# Reading nanobody substitutions against CheX

The target is the chemotaxis protein CheX from Paenibacillaceae.

Target sequence: MTDLVHPFFKATQEVFRLMLDLDIQKAAPEQVAELQNKALYVSIGIIGDLEGKIDYCFPESMTLEIVRILSGMEMSELDDFVTSAISEVVNIISGNAMTGLFENQVQCDIQTPHIQIAEANAEWGQSGNFLSLETSIGPLLVDIQLTNKAA

Starting nanobody sequence: QVQLVETGGGLVQPGGSLRLSCTASGYTFGYTVSNWVRQAPGKGLEWLSGIIHGIPVPYYVDSVKGRFTISRDNAKNTLYLQMNSLQPDDTAVYFCARKIYNLPEGTKYEYWGQGTQVTVSS

This is the structural model for those sequences.
């Protein structure tokens, strides 16, 4: 079985370190139901040797801080600019993760992200390989829901 | 190597307009973030507007929203700032800045132009 978690962890770590000047660490799993802030949910479809989707959950405050770091400008709400910027970050992370999979002879491509703003809740993050990541600006949750293409 | 050169500054009366240009020369790779930044006399840097790689919606700080418009011409590798309804407190040196991230190589670069003076005075 191909290690699905490491390519996403490595890609996330590289993007955070290079573009945001932030370190990112794996954290012990936490119950998503304990989150009480709004969050930006980004879902990106995967096709190829593996099929499914990757779900990213960015807490609202983390989302705004990421965009402030990238743009140099203070943000106070999850508007179209903020959501577009995070969608691009997810594209970059996911694309680099696909490169990591390709190094292990697994060829996949990403589809256009879908974005939703919602309250964090317990139903999210329970169906796949799960990454709980900690940064100085908050937690990032990544749910990897990929399976082999049917033989 | 990238070099950025701003042009278009000068003296203008209140209510007037100027268009700043920032032309990049040299090779650029990777993901880019381009900004206009200004520094008024005796003050720190103020980020005014930006274009983040691949995002069609540019951002503006509230003090210039509606008056300033950022745009770019990729064929000419040039970033523009159209400034309308200029007021004395817009007087500053205006810089363009470009951050370039090359994720495969794990490198990042930040380039700044020399700046162009904008003076709004009657």
């Amino acid at each position: 079985m191909t290690d699905l978690v490491h390519p996403f962890f490595k890609a996330t770590q590289e993007v955070f370190r290079l573009m945001l000047d932030l370190d990112i660490q794996k954290a012990a799993p936490e119950q998503v139901a304990e989150l009480q802030n709004k969050a930006l949910y980004v879902s990106i479809g995967i096709i190829g040797d593996l099929e499914g989707k990757i779900d990213y959950c960015f807490p609202e405050s983390m989302t705004l801080e990421i965009v402030r770091i990238l743009s140099g400008m203070e943000m106070s709400e999850l508007d179209d600019f903020v959501t577009s910027a995070i969608s691009e970050v997810v594209n970059i992370i996911s694309g680099n993760a696909m490169t990591g999979l390709f190094e292990n002879q697994v060829q996949c491509d990403i589809q256009t992200p879908h974005i939703q703003i919602a309250e964090a809740n317990a139903e999210w993050g329970q169906s796949g390989n799960f990454l709980s990541l900690e940064t100085s600006i908050g937690p990032l949750l990544v749910d990897i829901q990929l399976t082999n293409k049917a033989a | 190597q990238v070099q950025l050169v701003e042009t278009g500054g000068g003296l203008v009366q209140p209510g007037g307009s100027l268009r700043l240009s920032c032309t990049a020369s040299g090779y650029t790779f990777g993901y880019t973030v381009s900004n206009w930044v200004r520094q008024a006399p005796g003050k720190g840097l103020e980020w005014l507007s930006g274009i983040i790689h691949g995002i069609p919606v540019p951002y503006y700080v509230d003090s210039v929203k509606g008056r300033f418009t950022i745009s770019r011409d990729n064929a000419k590798n040039t970033l523009y700032l159209q400034m309308n309804s200029l007021q004395p407190d817009d007087t500053a040196v205006y810089f363009c800045a470009r951050k370039i991230y090359n994720l495969p190589e794990g490198t990042k670069y930040e380039y700044w132009g020399q700046g162009t003076q904008v003076t709004v005075s009657s």

All structures and binding changes described here are computed predictions, not laboratory observations.

## Step 1: Y59D

The binder's Y59, in CDR2, rests against target residues M73, M75 and F81. What happens when aspartate takes its place?

The modelled interface deteriorates, and the starting design remains the baseline. The variant cannot be placed reliably on CheX, so its contacts are unknown. A short, charged side chain is probably a poor partner for two methionines and a phenylalanine.

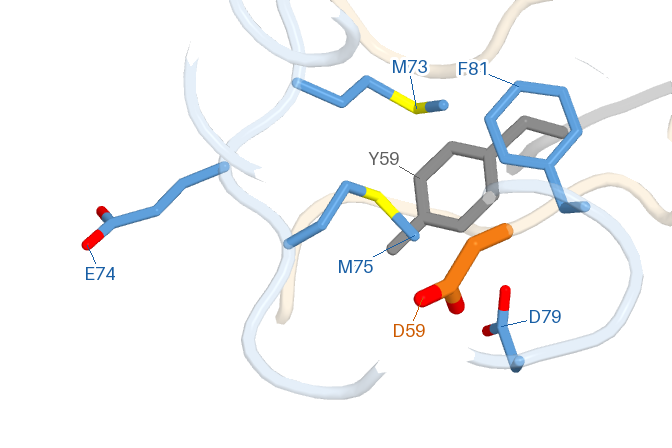
Y59D near target M73, E74, M75, D79 and F81, with the old side chain in gray, the new one in orange and target residues in blue. The close-ups each come from a single predicted structure, whose polar contacts are dashed; the text goes by what most predictions agree on, which may be fewer bonds.

## Step 2: V33M

In the binder's CDR1, V33 only grazes the target's L70. How does a longer, more flexible methionine fare here?

It is predicted to impair binding, so valine stays. No dependable bound structure emerges, but one possibility is that the space beside L70 is too tight for methionine.

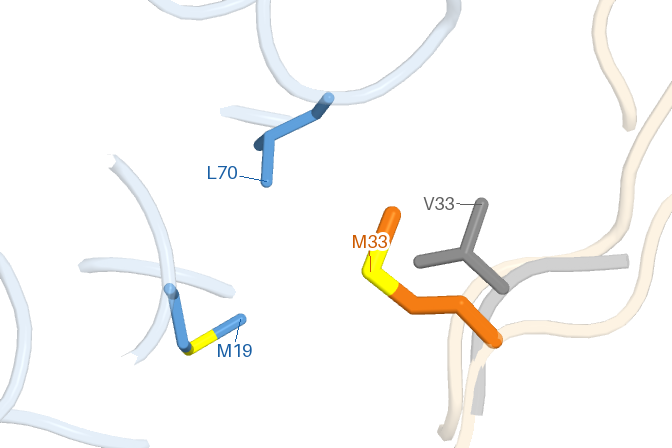
V33M with target M19 and L70.

## Step 3: Y101I

The binder's Y101, in CDR3, lies against L18 and M19 on a target helix. What follows from exchanging its ring for a branched isoleucine?

The modelled interface deteriorates, and the substitution is dropped. The variant's position on the target is uncertain. Isoleucine is hydrophobic, like these partners, so the loss may reflect shape: it lacks the broad face of a ring.

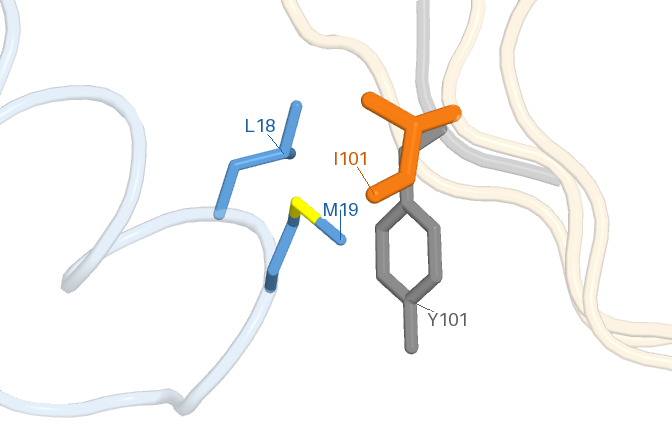
Y101I laid onto the earlier design's pose, with target L18 and M19.

## Step 4: H53E

H53, in the binder's CDR2, has only marginal contact with the target's E88. What does a glutamate do so near another glutamate?

It is predicted to improve binding, and H53E joins the baseline. E53 still only brushes E88. Elsewhere, binder I55 reaches target F81, while binder Y59 leaves target M75, meets S71 and hydrogen-bonds to its backbone. The local contact does not explain the gain, since like charges should repel, so the benefit may come from a shift in the loop.

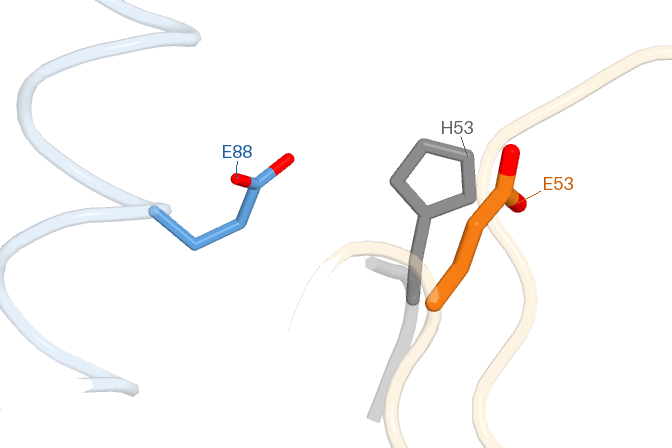
H53E with target E88.

## Step 5: Y101V

The ring of binder Y101 still covers target L18 and M19. How does the design respond to a compact valine there?

The modelled interface deteriorates sharply, and the baseline keeps tyrosine. There is no trustworthy pose to inspect. Valine branches near the backbone like isoleucine but is smaller, and it probably leaves much of this hydrophobic patch uncovered.

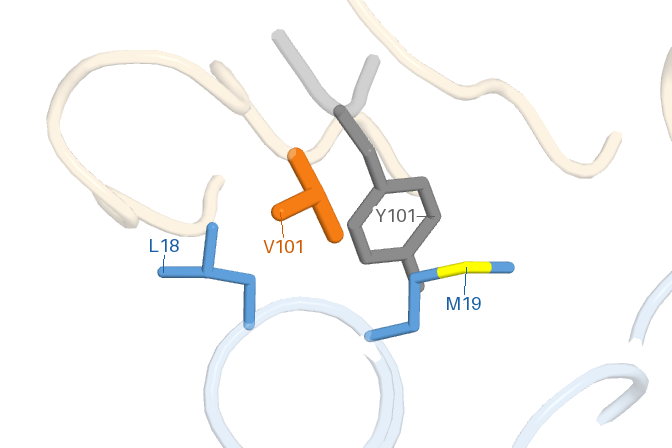
Y101V with target L18 and M19.

## Step 6: Y101L + K108Y

Binder Y101 contacts target L18 and M19, while binder K108, also in CDR3, touches L18 and forms a salt bridge with target D21. What comes of making them leucine and tyrosine, respectively?

The pair is predicted to impair binding severely, and neither substitution is kept. The binding geometry is unresolved. Leucine removes the ring at 101, and tyrosine cannot form the salt bridge at 108. Either could matter, and this step cannot separate them.

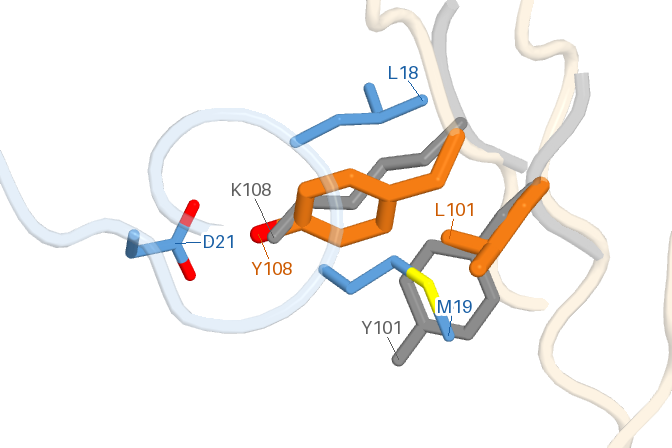
Y101L + K108Y laid onto the earlier design's pose, with target L18, M19 and D21.

## Step 7: G54K + Y101F

In the binder's CDR2, G54 hardly reaches target E88, while Y101 in CDR3 sits on target L18 and M19. What if the glycine becomes lysine and the tyrosine becomes phenylalanine?

The modelled interface improves, and both substitutions enter the baseline. K54 now lies against E88, and F101 retains the contacts with L18 and M19. A positive side chain plausibly suits the acidic E88, and a ring without a hydroxyl may suit the nonpolar patch, but neither can be credited alone.

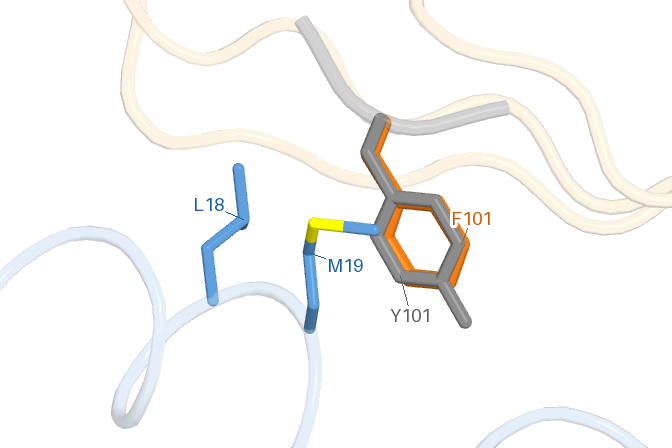
Y101F with target L18 and M19.

## Step 8: L103V

The binder's L103, in CDR3, leans on the target's helical residues V15 and L18. What is the effect of shortening it to valine?

The substitution is predicted to impair binding, so leucine remains. V103 touches target E14 and M19 as well as V15 and L18, while the binder's framework residue W47 loses target M73. The binder may shift to seat the shorter side chain, and a wider set of neighbours need not mean a better fit.

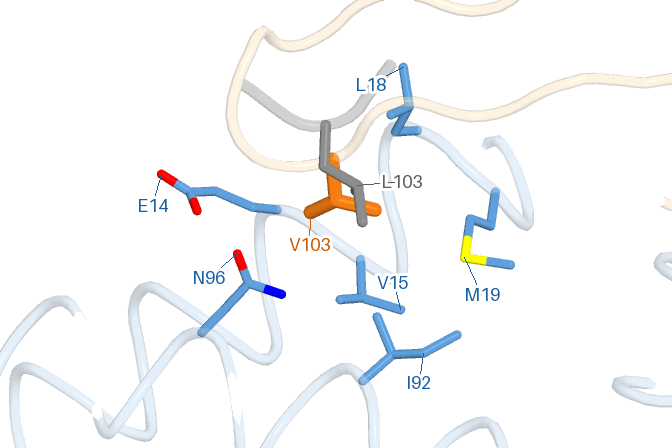
L103V with target E14, V15, L18, M19, I92 and N96.

## Step 9: Y31F + I55V

Binder Y31, in CDR1, contacts target M19, E88 and I92 and hydrogen-bonds to E88. Binder I55, in CDR2, meets target F81, S84, A85 and E88. What happens when the first loses its hydroxyl and the second loses a carbon?

Together they are predicted to improve binding, and both are carried forward. F31 keeps the same neighbours without the hydrogen bond. V55 lets go of E88 but holds the others, and binder V57 gains contact with F81. Nonpolar fit may count for more here than that hydrogen bond, although each substitution's share is unknown.

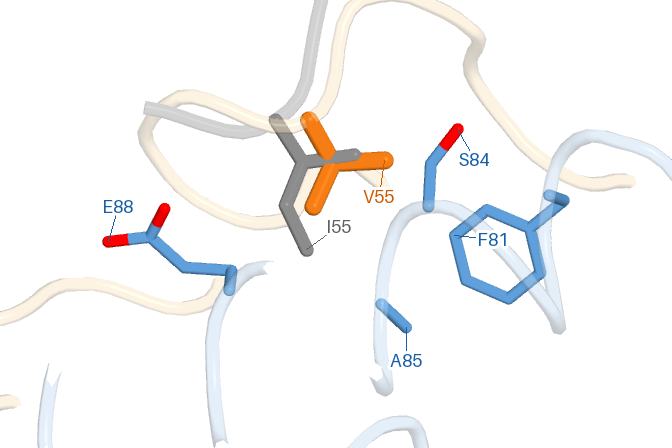
I55V with target F81, S84, A85 and E88.

## Step 10: I52R + F101Y

Binder I52, in CDR2, touches target F81, and binder F101 covers target L18 and M19. How does arginine at 52 combine with a return to tyrosine at 101?

The modelled interface deteriorates greatly, leaving the baseline as it was. No reliable complex is predicted. Since earlier baselines accommodate tyrosine, a long, charged arginine beside F81 is the likelier cause, though it is not tested alone.

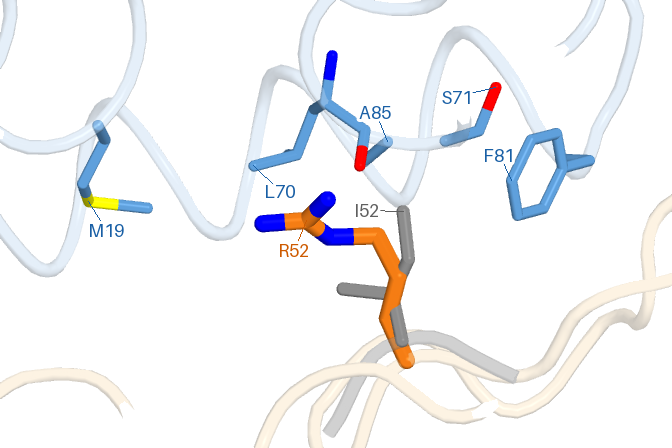
I52R laid onto the earlier design's pose, with target M19, L70, S71, F81 and A85.

## Step 11: F31M + N102F

Binder F31 spans target M19, E88 and I92, whereas N102, in CDR3, only skims target L18. What results from methionine at 31 and phenylalanine at 102?

This combination is predicted to impair binding heavily and is set aside. M31 keeps M19 and I92 but loses E88, and F102 has no more than a glancing contact with L18. The design seems to trade a well-seated ring for one with little to touch, but the cost cannot be assigned to either position.

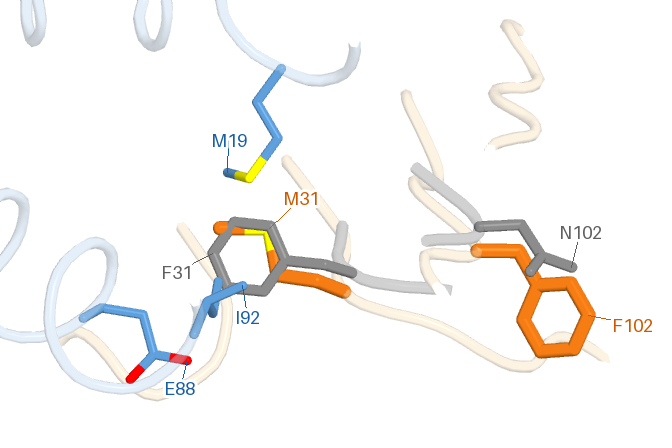
F31M + N102F with target M19, E88 and I92.

## Step 12: Y59H

Binder Y59 now contacts target S71, M73, M75 and F81, with a hydrogen bond to the backbone of S71. What changes with histidine's smaller ring?

The modelled interface improves, and Y59H becomes part of the baseline. H59 stays against M73, M75 and F81 but hydrogen-bonds to the backbone of target E74 instead. Binder V57 gains target D80, and binder W47 loses target G72. Unlike aspartate, histidine offers both a ring and a hydrogen-bond donor, which probably suits this loop's nonpolar side chains and accessible backbone.

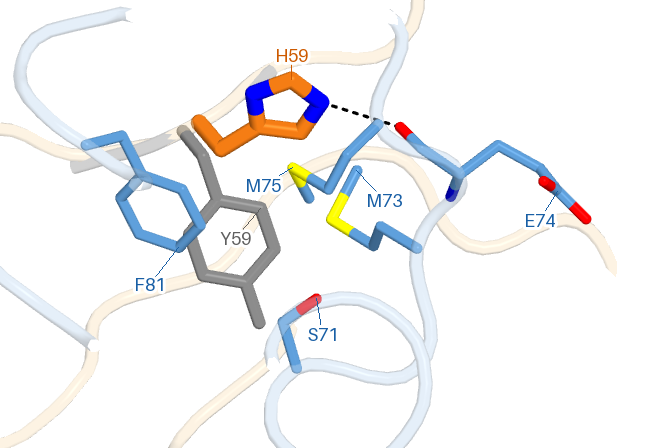
Y59H with target S71, M73, E74, M75 and F81.

## Step 13: F101L

In this baseline, binder F101 reaches target L18, M19 and L70. How does leucine compare?

Leucine is predicted to impair binding, so phenylalanine is retained. L101 holds only M19, and binder K99 loses its hydrogen bond to the backbone of L70. Binder K108 gains contact with L18 and a hydrogen bond to its backbone, apparently without making up the difference. As with isoleucine and valine, the likely shortcoming is the missing ring.

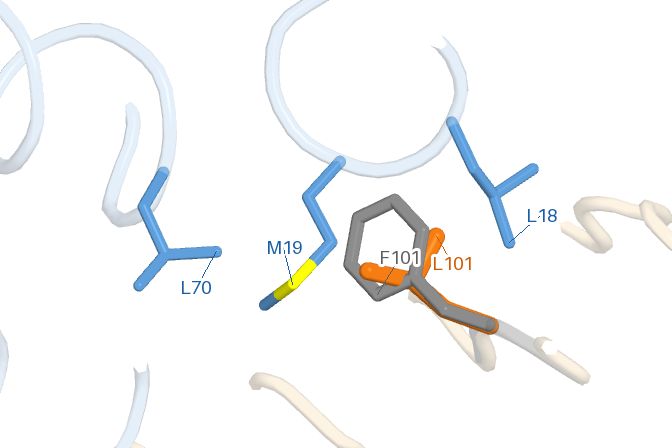
F101L with target L18, M19 and L70.

## Step 14: L103V

Binder L103 now touches target I92 as well as V15 and L18. What does valine do in this setting?

The modelled interface is about as good as before, and the baseline keeps leucine. V103 exchanges V15 for target M19 while holding L18 and I92, and binder K108 gains contact with L18. This time binder W47 does not lose target M73, which may explain the contrast with step 8. A substitution's effect can depend on the rest of the design.

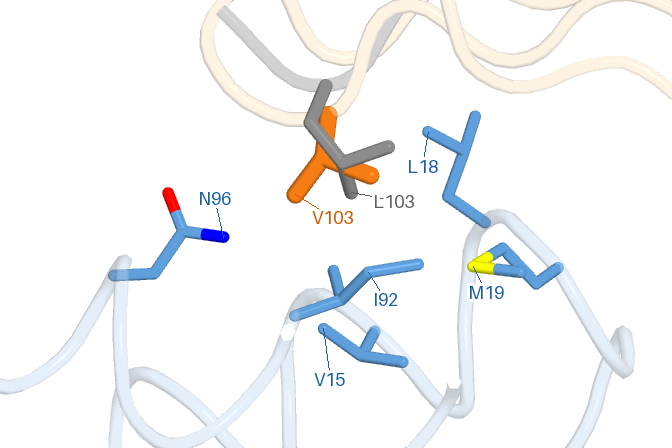
L103V with target V15, L18, M19, I92 and N96.

## Step 15: I52L

Binder I52 sits against target L70 and F81. Leucine is the same size but branches farther from the backbone, so what does that difference do?

The modelled interface deteriorates, and isoleucine stays. L52 keeps F81 but leaves L70 for target S84 and A85. Its neighbours rearrange too: binder V55 loses F81 and S84, binder V33 moves from L70 to target S71, and binder F31 gains L70 and A85. Leucine appears to intrude on the surface that V55 occupies in the baseline.

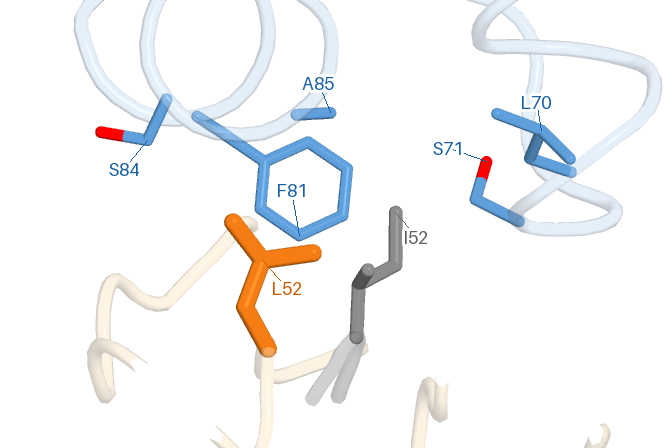
I52L with target L70, S71, F81, S84 and A85.

## Y31F + H53E + G54K + I55V + Y59H + Y101F

The best design is the baseline set in step 12. Its six substitutions together are predicted to improve binding greatly over the start, and its interface is modelled with confidence.

Final nanobody sequence: QVQLVETGGGLVQPGGSLRLSCTASGYTFGFTVSNWVRQAPGKGLEWLSGIIEKVPVPHYVDSVKGRFTISRDNAKNTLYLQMNSLQPDDTAVYFCARKIFNLPEGTKYEYWGQGTQVTVSS

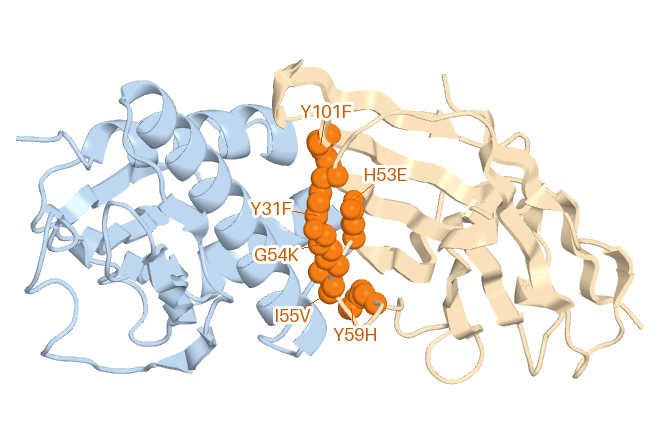
The whole final complex, with the target in pale blue, the binder in pale orange and side chains that differ from the start as orange spheres.

Against CheX, the predictions favor a largely hydrophobic interface supported by polar contacts. On the target's helices, they favor phenylalanine at binder position 101, over L18, M19 and L70. The best design also has phenylalanine at 31, over target M19, E88 and I92, and leucine at 103, against target V15, L18 and I92.

Around target F81, the preferred binder surface is made of branched nonpolar residues, I52, V55 and V57, with a compact V33 beside target L70. Binder position 59 does best with a ring that can also hydrogen-bond to the target backbone, and binder W47 joins it against target M73.

Among the polar contacts, binder N35 and K99 hydrogen-bond to the backbones of target S71 and L70, while binder K54 and K108 meet the target's acidic E88 and D21. None of these is tested alone. Glutamate is favored at binder position 53, for reasons its own contact leaves unclear.

The predictions argue against aliphatic replacements for the binder's ring at 101, aspartate at 59, methionine at 33 and leucine at 52, while valine at 103 is neutral at best. I52R, K108Y, F31M and N102F also deserve caution, although each appears only as half of a pair.